The binder covered a largely helical surface of the transcriptional regulator MraZ from Veillonellaceae, together with neighbouring strands and loops. Nonpolar side chains ran across this surface, with charged and polar groups around them.

Target sequence: MFMNEYSHTIDTKGRMILPAKFREELGESFILAPGLDSCLCIYPRERWDAMIEKLQKLPFTKKDVRQLRRYLIGKSTEMECDKQGRILIPAHLRTLAKLKKNARIIGTGSTIEIWSSEVLKEQETESQPIDELAESLDMPMDFDF

Starting design, a 63-residue minibinder: SMADEIIRQMVENIKRLLREGKYKEAEKAMIILIHAASNYTDDPELKHEAYVVAGAVLPKITQ

A model of the two together, with the target as the first chain:
Amino acid sequence: MFMNEYSHTIDTKGRMILPAKFREELGESFILAPGLDSCLCIYPRERWDAMIEKLQKLPFTKKDVRQLRRYLIGKSTEMECDKQGRILIPAHLRTLAKLKKNARIIGTGSTIEIWSSEVLKEQETESQPIDELAESLDMPMDFDF
Amino acid sequence: SMADEIIRQMVENIKRLLREGKYKEAEKAMIILIHAASNYTDDPELKHEAYVVAGAVLPKITQ
């Protein structure tokens, strides 16, 4: 279970120390992926594999699941810590997360989030229920839930 | 376009469901969002945001 919040810097090569408690819980390899609101997420390997397996069981069309898999897997990177406990954050993920020098590393239970210190989630936006929004598009609502 | 704005509202709806811990609702809404993003917009940034939302829902509904 990933808990607590830490602050670390990212060096000029894009490397950042993961907190020791998180390294102990992640195992040998793990996945770094895009997250909500311009953060990055770290998934334990087993958790990631379960998510990909679950995805195939959901009632998506074949086209929809193919496109979703391309984005999720194609934007993600398998990695491990080096001997000094650092990860190398690829440049495309640093760009997506607007990471420069300062990062916040937050345990969220089953995953870890990495945030730019300058990126903030300011407000919640209220919205209509999803079935009403789908109706506004004349989208069929015949998904088998 | 109007479709793009509706899809943006679907994204915000799912973010709210996640903050409220309503994961069963988020799962259903994610399936609708992905269909909408895949078939009702050509905006690559909006598609990307929709697919990132799905990545945020999946760990909340996976054991």

The binder's second and third helices supplied most of the contacts. Every complex described here was modelled, so the outcomes are predictions and not measurements. Each mutant was made from the running best and compared with it.

## Mutant 1: I31→Y/P59→D

In the binder, I31 in helix 2 lay against target P59 and F60, while P59 in helix 3 touched target M51. The double mutant ranked better and became the running best.

Y31 kept those loop contacts and extended to target L58. D59 still touched target M51, and added packing on Y43 and a salt bridge with R47. Broader aromatic coverage and charge pairing were both plausible gains, but their shares could not be separated.

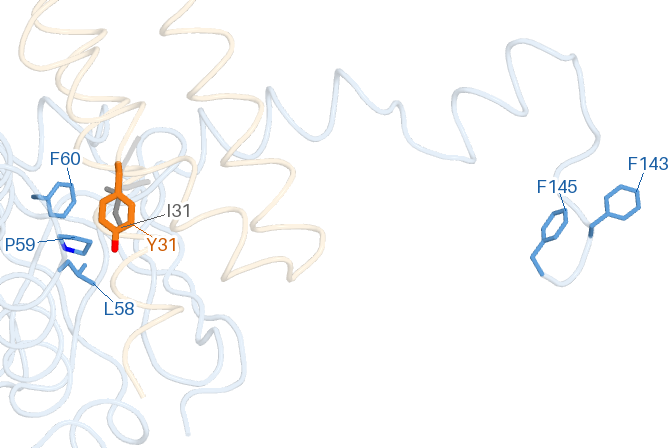
I31→Y beside target L58, P59 and F60, with the old side chain gray, the new one orange and target residues blue. Here and below, any dashes link polar atoms that lie close in one sampled model; the text counts only contacts that most of the models share.

## Mutant 2: Y31→A/G55→D

Binder Y31 covered target L58, P59 and F60, and G55 in helix 3 only grazed target M51 and L72. Predicted binding was greatly reduced, and the pair was discarded.

No reliable pose emerged. Losing the ring or placing a carboxylate among nonpolar side chains could each have been responsible.

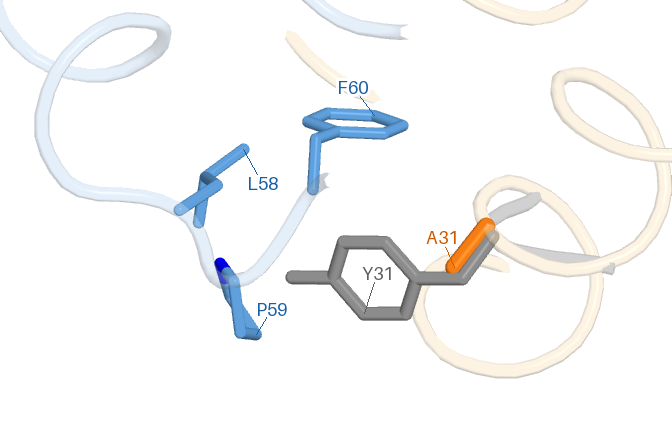
Y31→A, laid onto the earlier pose, with target L58, P59 and F60.

## Mutant 3: T62→V

T62, in the binder's closing loop, rested on target A50 and M51. With valine there, the design ranked worse, so threonine stayed.

V62 kept the same partners, but binder L58 lost target K54 and binder I61 lost target L58. Exchanging a hydroxyl for a methyl may have disturbed the end of helix 3.

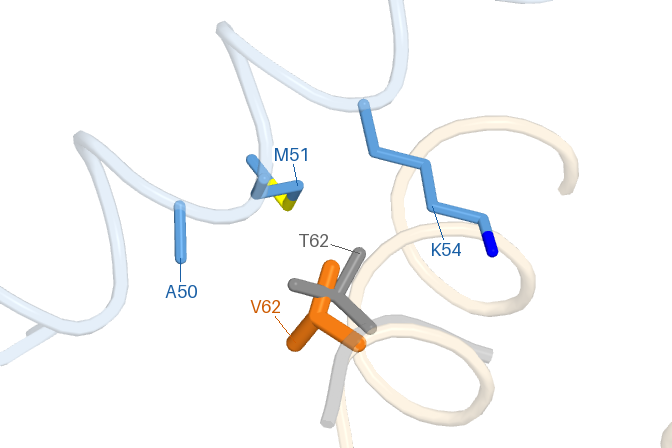
T62→V near target A50, M51 and K54.

## Mutant 4: I32→A

Binder I32, in helix 2, had no steady contact with the target. The alanine mutant was expected to be a stronger binder and became the running best.

A32 made no steady contact either, so the interface did not explain the gain. Alanine's preference for helices may have contributed.

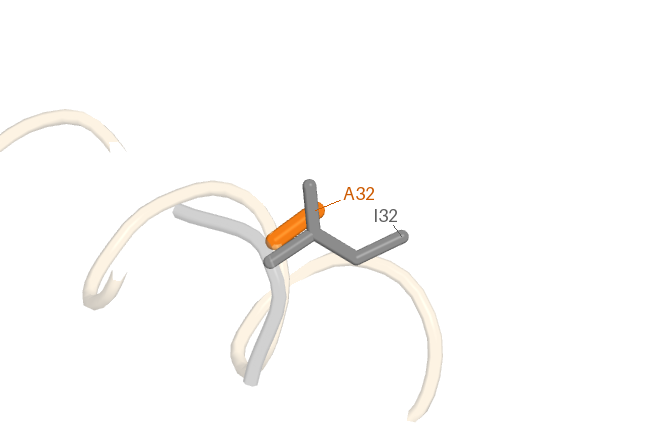
I32→A, with no target residue close enough to be drawn.

## Mutant 5: N13→K/I61→V

N13 in binder helix 1 brushed target F145, and I61 in helix 3 packed against target K54 and L58. Together the mutations were predicted to weaken binding greatly, and neither was kept.

K13 found no steady partner, and V61 retained target K54 but not L58. Packing by binder M30, A54 and L58 also diminished, despite a salt bridge from binder E27 to target K54. Valine may have been too short, although its effect was not isolated.

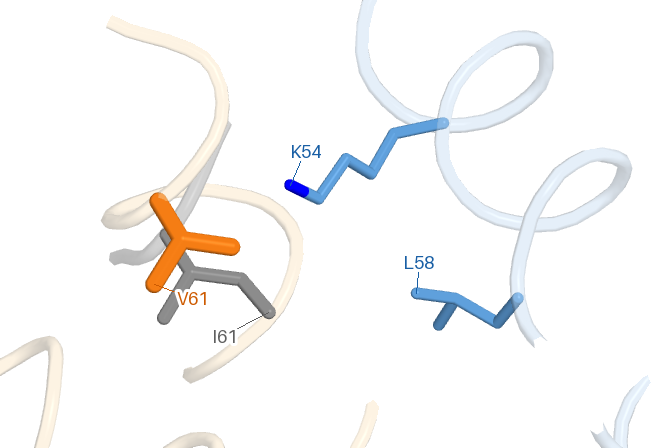
I61→V beside target K54 and L58.

## Mutant 6: E27→I/A56→W

E27 in binder helix 2 scarcely reached target L58, while A56 in helix 3 sat against target L36. This mutant ranked far worse and was set aside.

Its placement on the target was uncertain. Tryptophan may have been too large for a site fitted by a methyl group, but the loss of the acidic side chain could also have mattered.

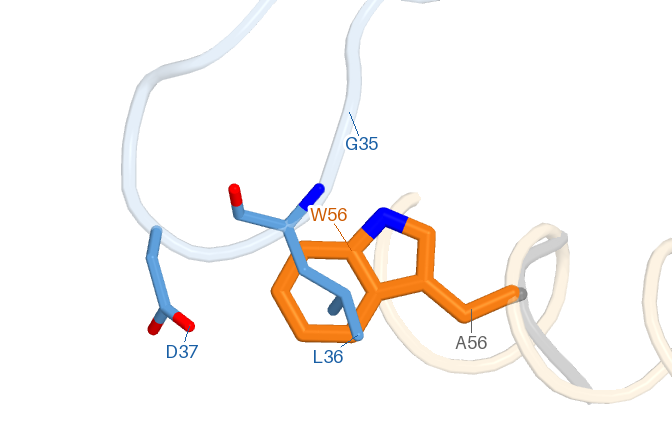
A56→W, laid onto the earlier pose, with target G35, L36 and D37.

## Mutant 7: L58→F

Binder L58, in helix 3, nestled against target M51, K54 and L55. Phenylalanine greatly reduced predicted binding, and leucine was retained.

The ring touched target M51, L55 and L58 but not K54, and binder A54 came away from target L68. A rigid, flat side chain probably fitted less well here and displaced nearby packing.

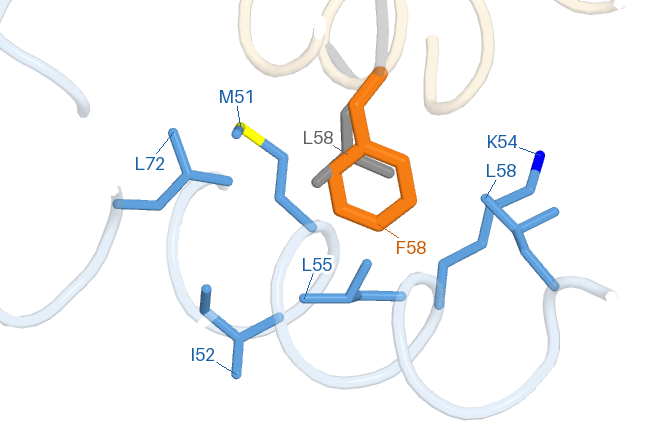
L58→F among target M51, K54, L55 and L58.

## Mutant 8: M30→V

M30 in binder helix 2 leaned on target F60. The valine mutant was expected to be a weaker binder and was dropped.

V30 hardly reached the ring, and binder L58 lost target K54. The short, branched side chain apparently could not span the distance that methionine did.

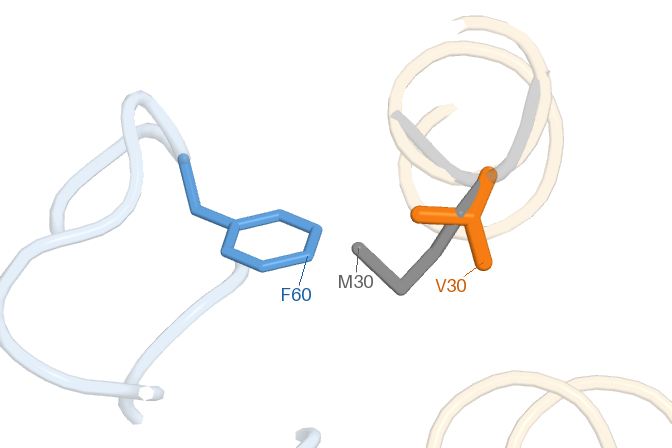
M30→V beside target F60, with the old binder laid onto the new pose.

## Mutant 9: H35→K

H35, in binder helix 2, formed a hydrogen bond with target D64. Lysine was predicted to weaken binding, so the running best stood.

Despite its complementary charge, K35 only skimmed target D64, and binder N39 lost its own hydrogen bond to that residue. The compact histidine ring probably positioned a donor better than the long, flexible lysine.

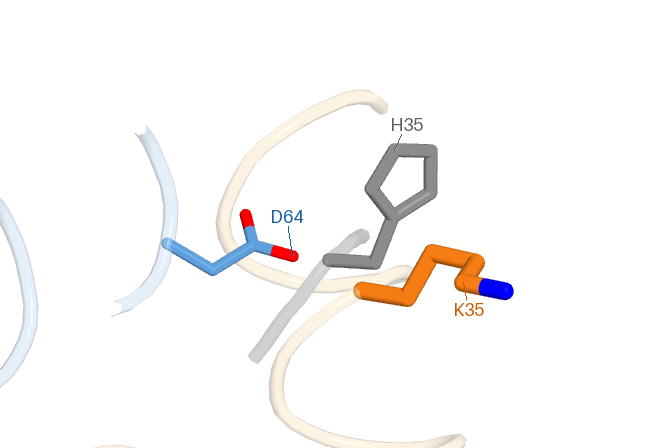
H35→K beside target D64.

## Mutant 10: R16→N/H35→K

The same replacement of binder H35, the partner of target D64, was combined with a mutation at R16 in helix 1, which had no steady target contact. The combination ranked worse and was not kept.

N16 likewise had no steady partner, and the hydrogen bonds from binder positions 35 and 39 to target D64 were again missing. Lysine was the likely cause, since it had ranked worse on its own.

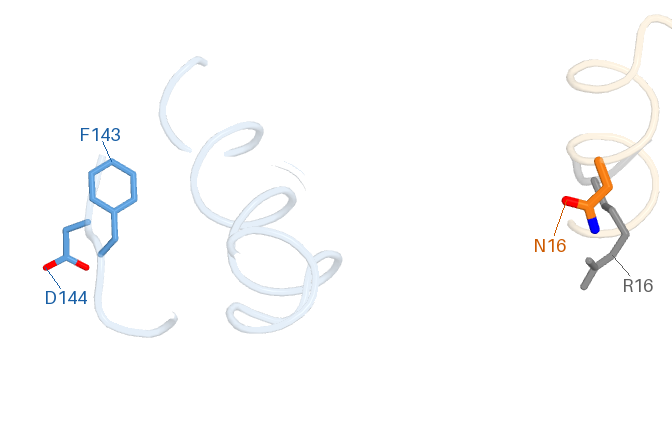
R16→N near target F143 and D144.

## Mutant 11: M30→F/D59→Y

Binder M30 touched target F60. Binder D59 packed on target Y43 and M51 and held R47 through a salt bridge and a backbone hydrogen bond. With both made aromatic, predicted binding was reduced, and the pair was rejected.

F30 still met target F60. Y59 spread across target Y43, R47, M51, S110 and T111 and hydrogen-bonded to the S110 backbone. This wider footprint may not have repaid the lost salt bridge, though F30 could have shared the cost.

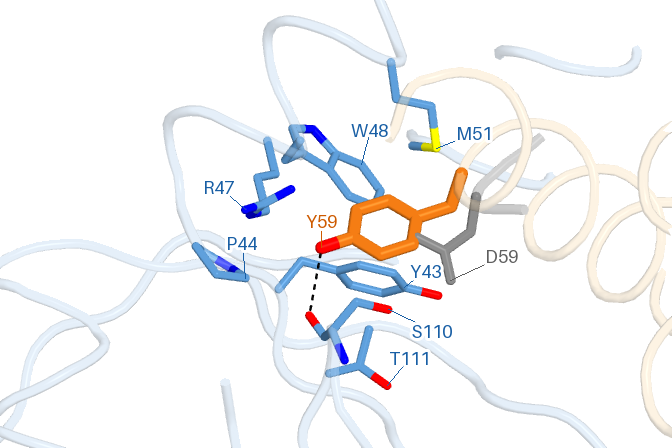
D59→Y among target Y43, R47, M51, S110 and T111.

## Mutant 12: I34→F

I34 in binder helix 2 fitted against target F60, D64 and L68. The phenylalanine mutant was expected to be a much weaker binder and went no further.

F34 kept these neighbours and added target Q67, but binder N39 no longer hydrogen-bonded to target D64. The ring's shape probably disturbed the adjoining polar contacts.

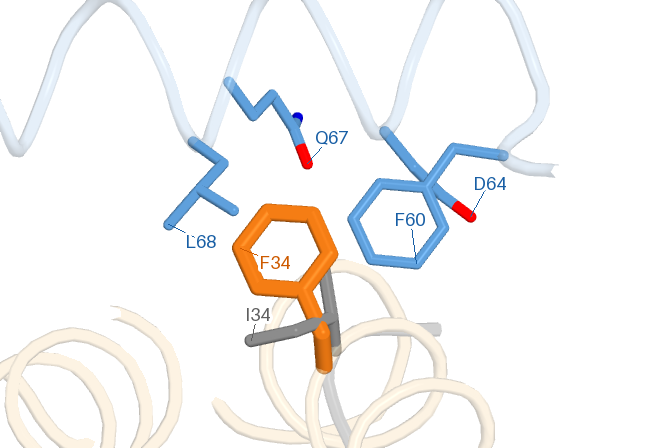
I34→F among target F60, D64, Q67 and L68.

## Mutant 13: I61→M

Binder I61, late in helix 3, lay across target K54 and L58. Methionine ranked far worse, leaving isoleucine in place.

M61 missed target L58, and binder L58 lost target K54, as had happened in the valine-containing mutant. With shorter and longer replacements both losing these contacts, isoleucine's particular shape seemed to matter more than reach.

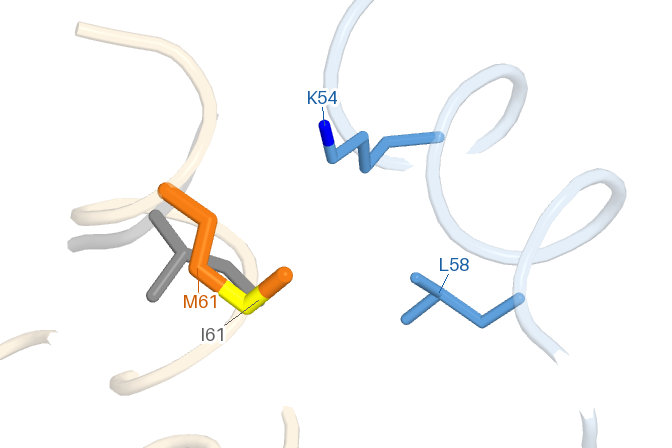
I61→M beside target K54 and L58.

## Mutant 14: A54→E

The methyl group of A54 in binder helix 3 met target L68. Glutamate was predicted to weaken binding severely and was discarded.

The complex could not be modelled with confidence. A larger, charged group probably found neither room nor a polar partner against this leucine.

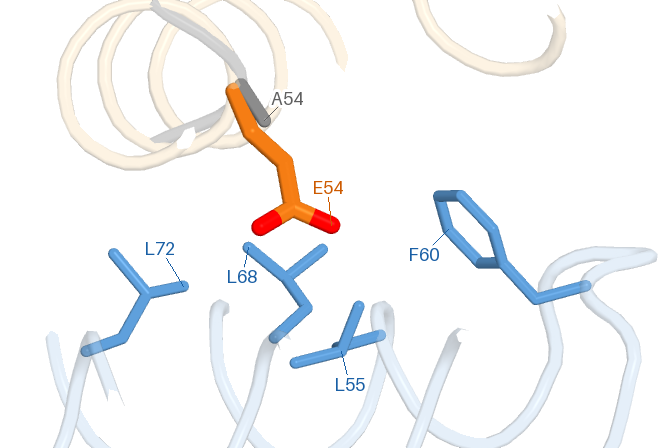
A54→E, laid onto the earlier pose, with target L55, F60, L68 and L72.

## Mutant 15: Y51→V/V53→I

In binder helix 3, Y51 packed against target L68 and Y71, and V53 against target L36. Predicted binding was sharply reduced, and both original residues stayed.

There was no dependable pose to inspect. Removing the broad tyrosine ring seemed a more drastic change than adding a carbon at position 53, but neither was tested alone.

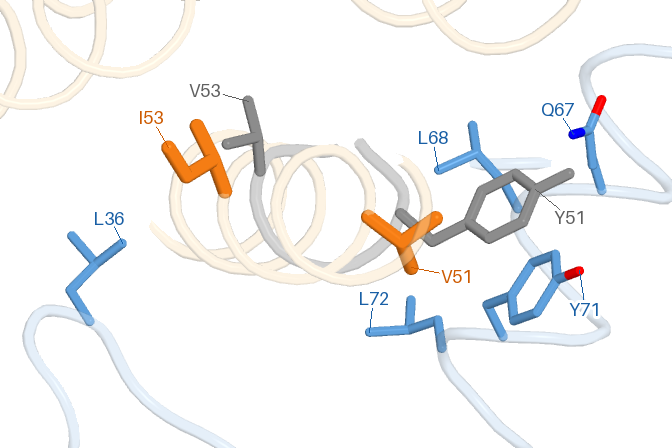
Y51→V/V53→I with target L36, Q67, L68, Y71 and L72.

## Mutant 16: I34→L

Binder I34, lying against target F60, D64 and L68, was exchanged for its isomer. The mutant ranked worse and was not carried forward.

L34 kept target F60 and L68 but left D64, and the hydrogen bond from binder N39 to D64 disappeared, as it had with phenylalanine. Because size was unchanged, the position of the branch probably mattered.

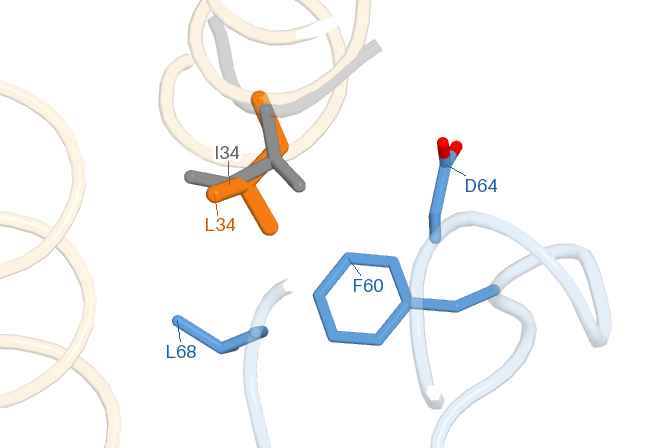
I34→L beside target F60, D64 and L68.

## Mutant 17: G55→L

Lacking a side chain, G55 in binder helix 3 made only glancing contact with target M51 and L72. Leucine greatly improved predicted binding, and this mutant became the running best.

Binder L55 packed against target W48, M51 and L72. It appeared to fill a hydrophobic pocket that glycine had left empty, and it may also have steadied the helix.

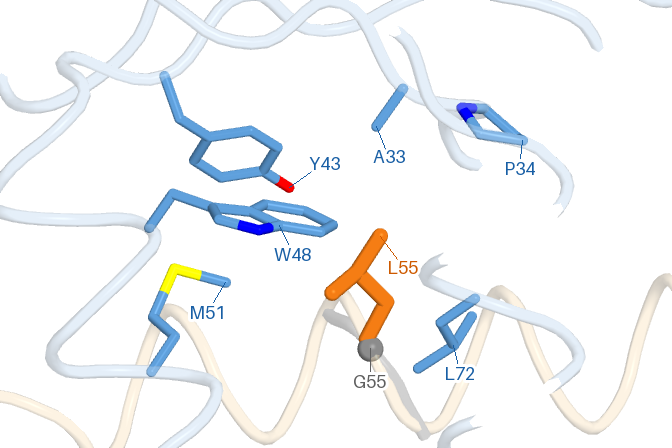
G55→L among target Y43, W48, M51 and L72.

## Mutant 18: L55→E

Binder L55 occupied the space bounded by target W48, M51 and L72. With glutamate, the design was expected to be a far weaker binder, so leucine remained.

E55 hydrogen-bonded to target Y43 and packed on Y43, M51 and L72, but lost W48. The hydrogen bond probably could not offset burying a charge, an interpretation that also fitted the earlier mutant carrying aspartate here.

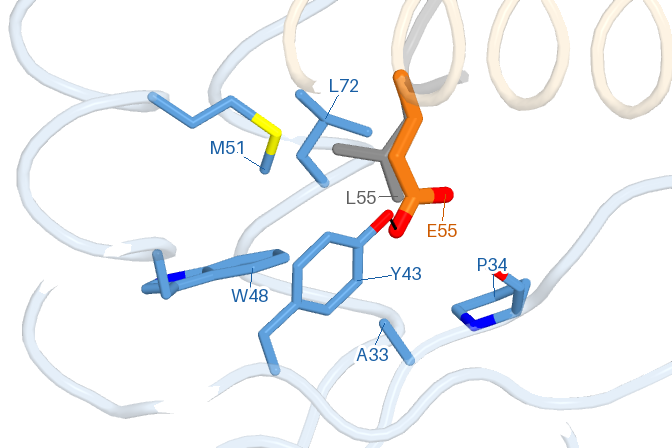
L55→E among target Y43, W48, M51 and L72.

## The overall best design

The best design was mutant 17, which carried I31→Y/I32→A/G55→L/P59→D. It ranked far better than the starting design, and its interface was modelled with confidence.

Final sequence: SMADEIIRQMVENIKRLLREGKYKEAEKAMYALIHAASNYTDDPELKHEAYVVALAVLDKITQ

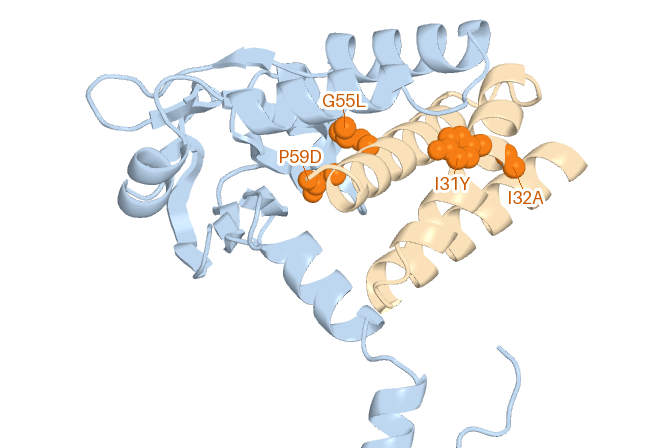
The final complex, with the target pale blue, the binder pale orange and side chains that differ from the start as orange spheres.

## What the target wanted

The predictions favored a closely fitted nonpolar core on binder helix 3. The clearest gain came from leucine at position 55, against target W48, M51 and L72. Around it, they favored a small alanine at 54 against target L68, leucine at 58 against target M51, K54 and L55, and isoleucine at 61 against target K54 and L58. Binder Y51 on target L68 and Y71, and binder V53 and A56 on target L36, also belonged to this core, though they were changed only in double mutants.

On helix 2, the predictions favored covering target F60 with methionine at binder position 30, isoleucine at 34 and, on evidence from paired mutations, tyrosine at 31. Alanine was preferred at 32, away from the interface. At the rim they favored well-placed polar groups: binder H35 and N39 toward target D64, threonine at 62 and, less certainly, aspartate at 59 opposite target R47.

The changes to avoid were acidic side chains at binder positions 54 and 55, phenylalanine at 34 or 58, lysine at 35, and valine at 30 or 62. Even conservative replacements of binder I34 and I61 reduced predicted binding. Added bulk was best supported where it filled vacant hydrophobic space, while sites that were already packed favored the shapes they had.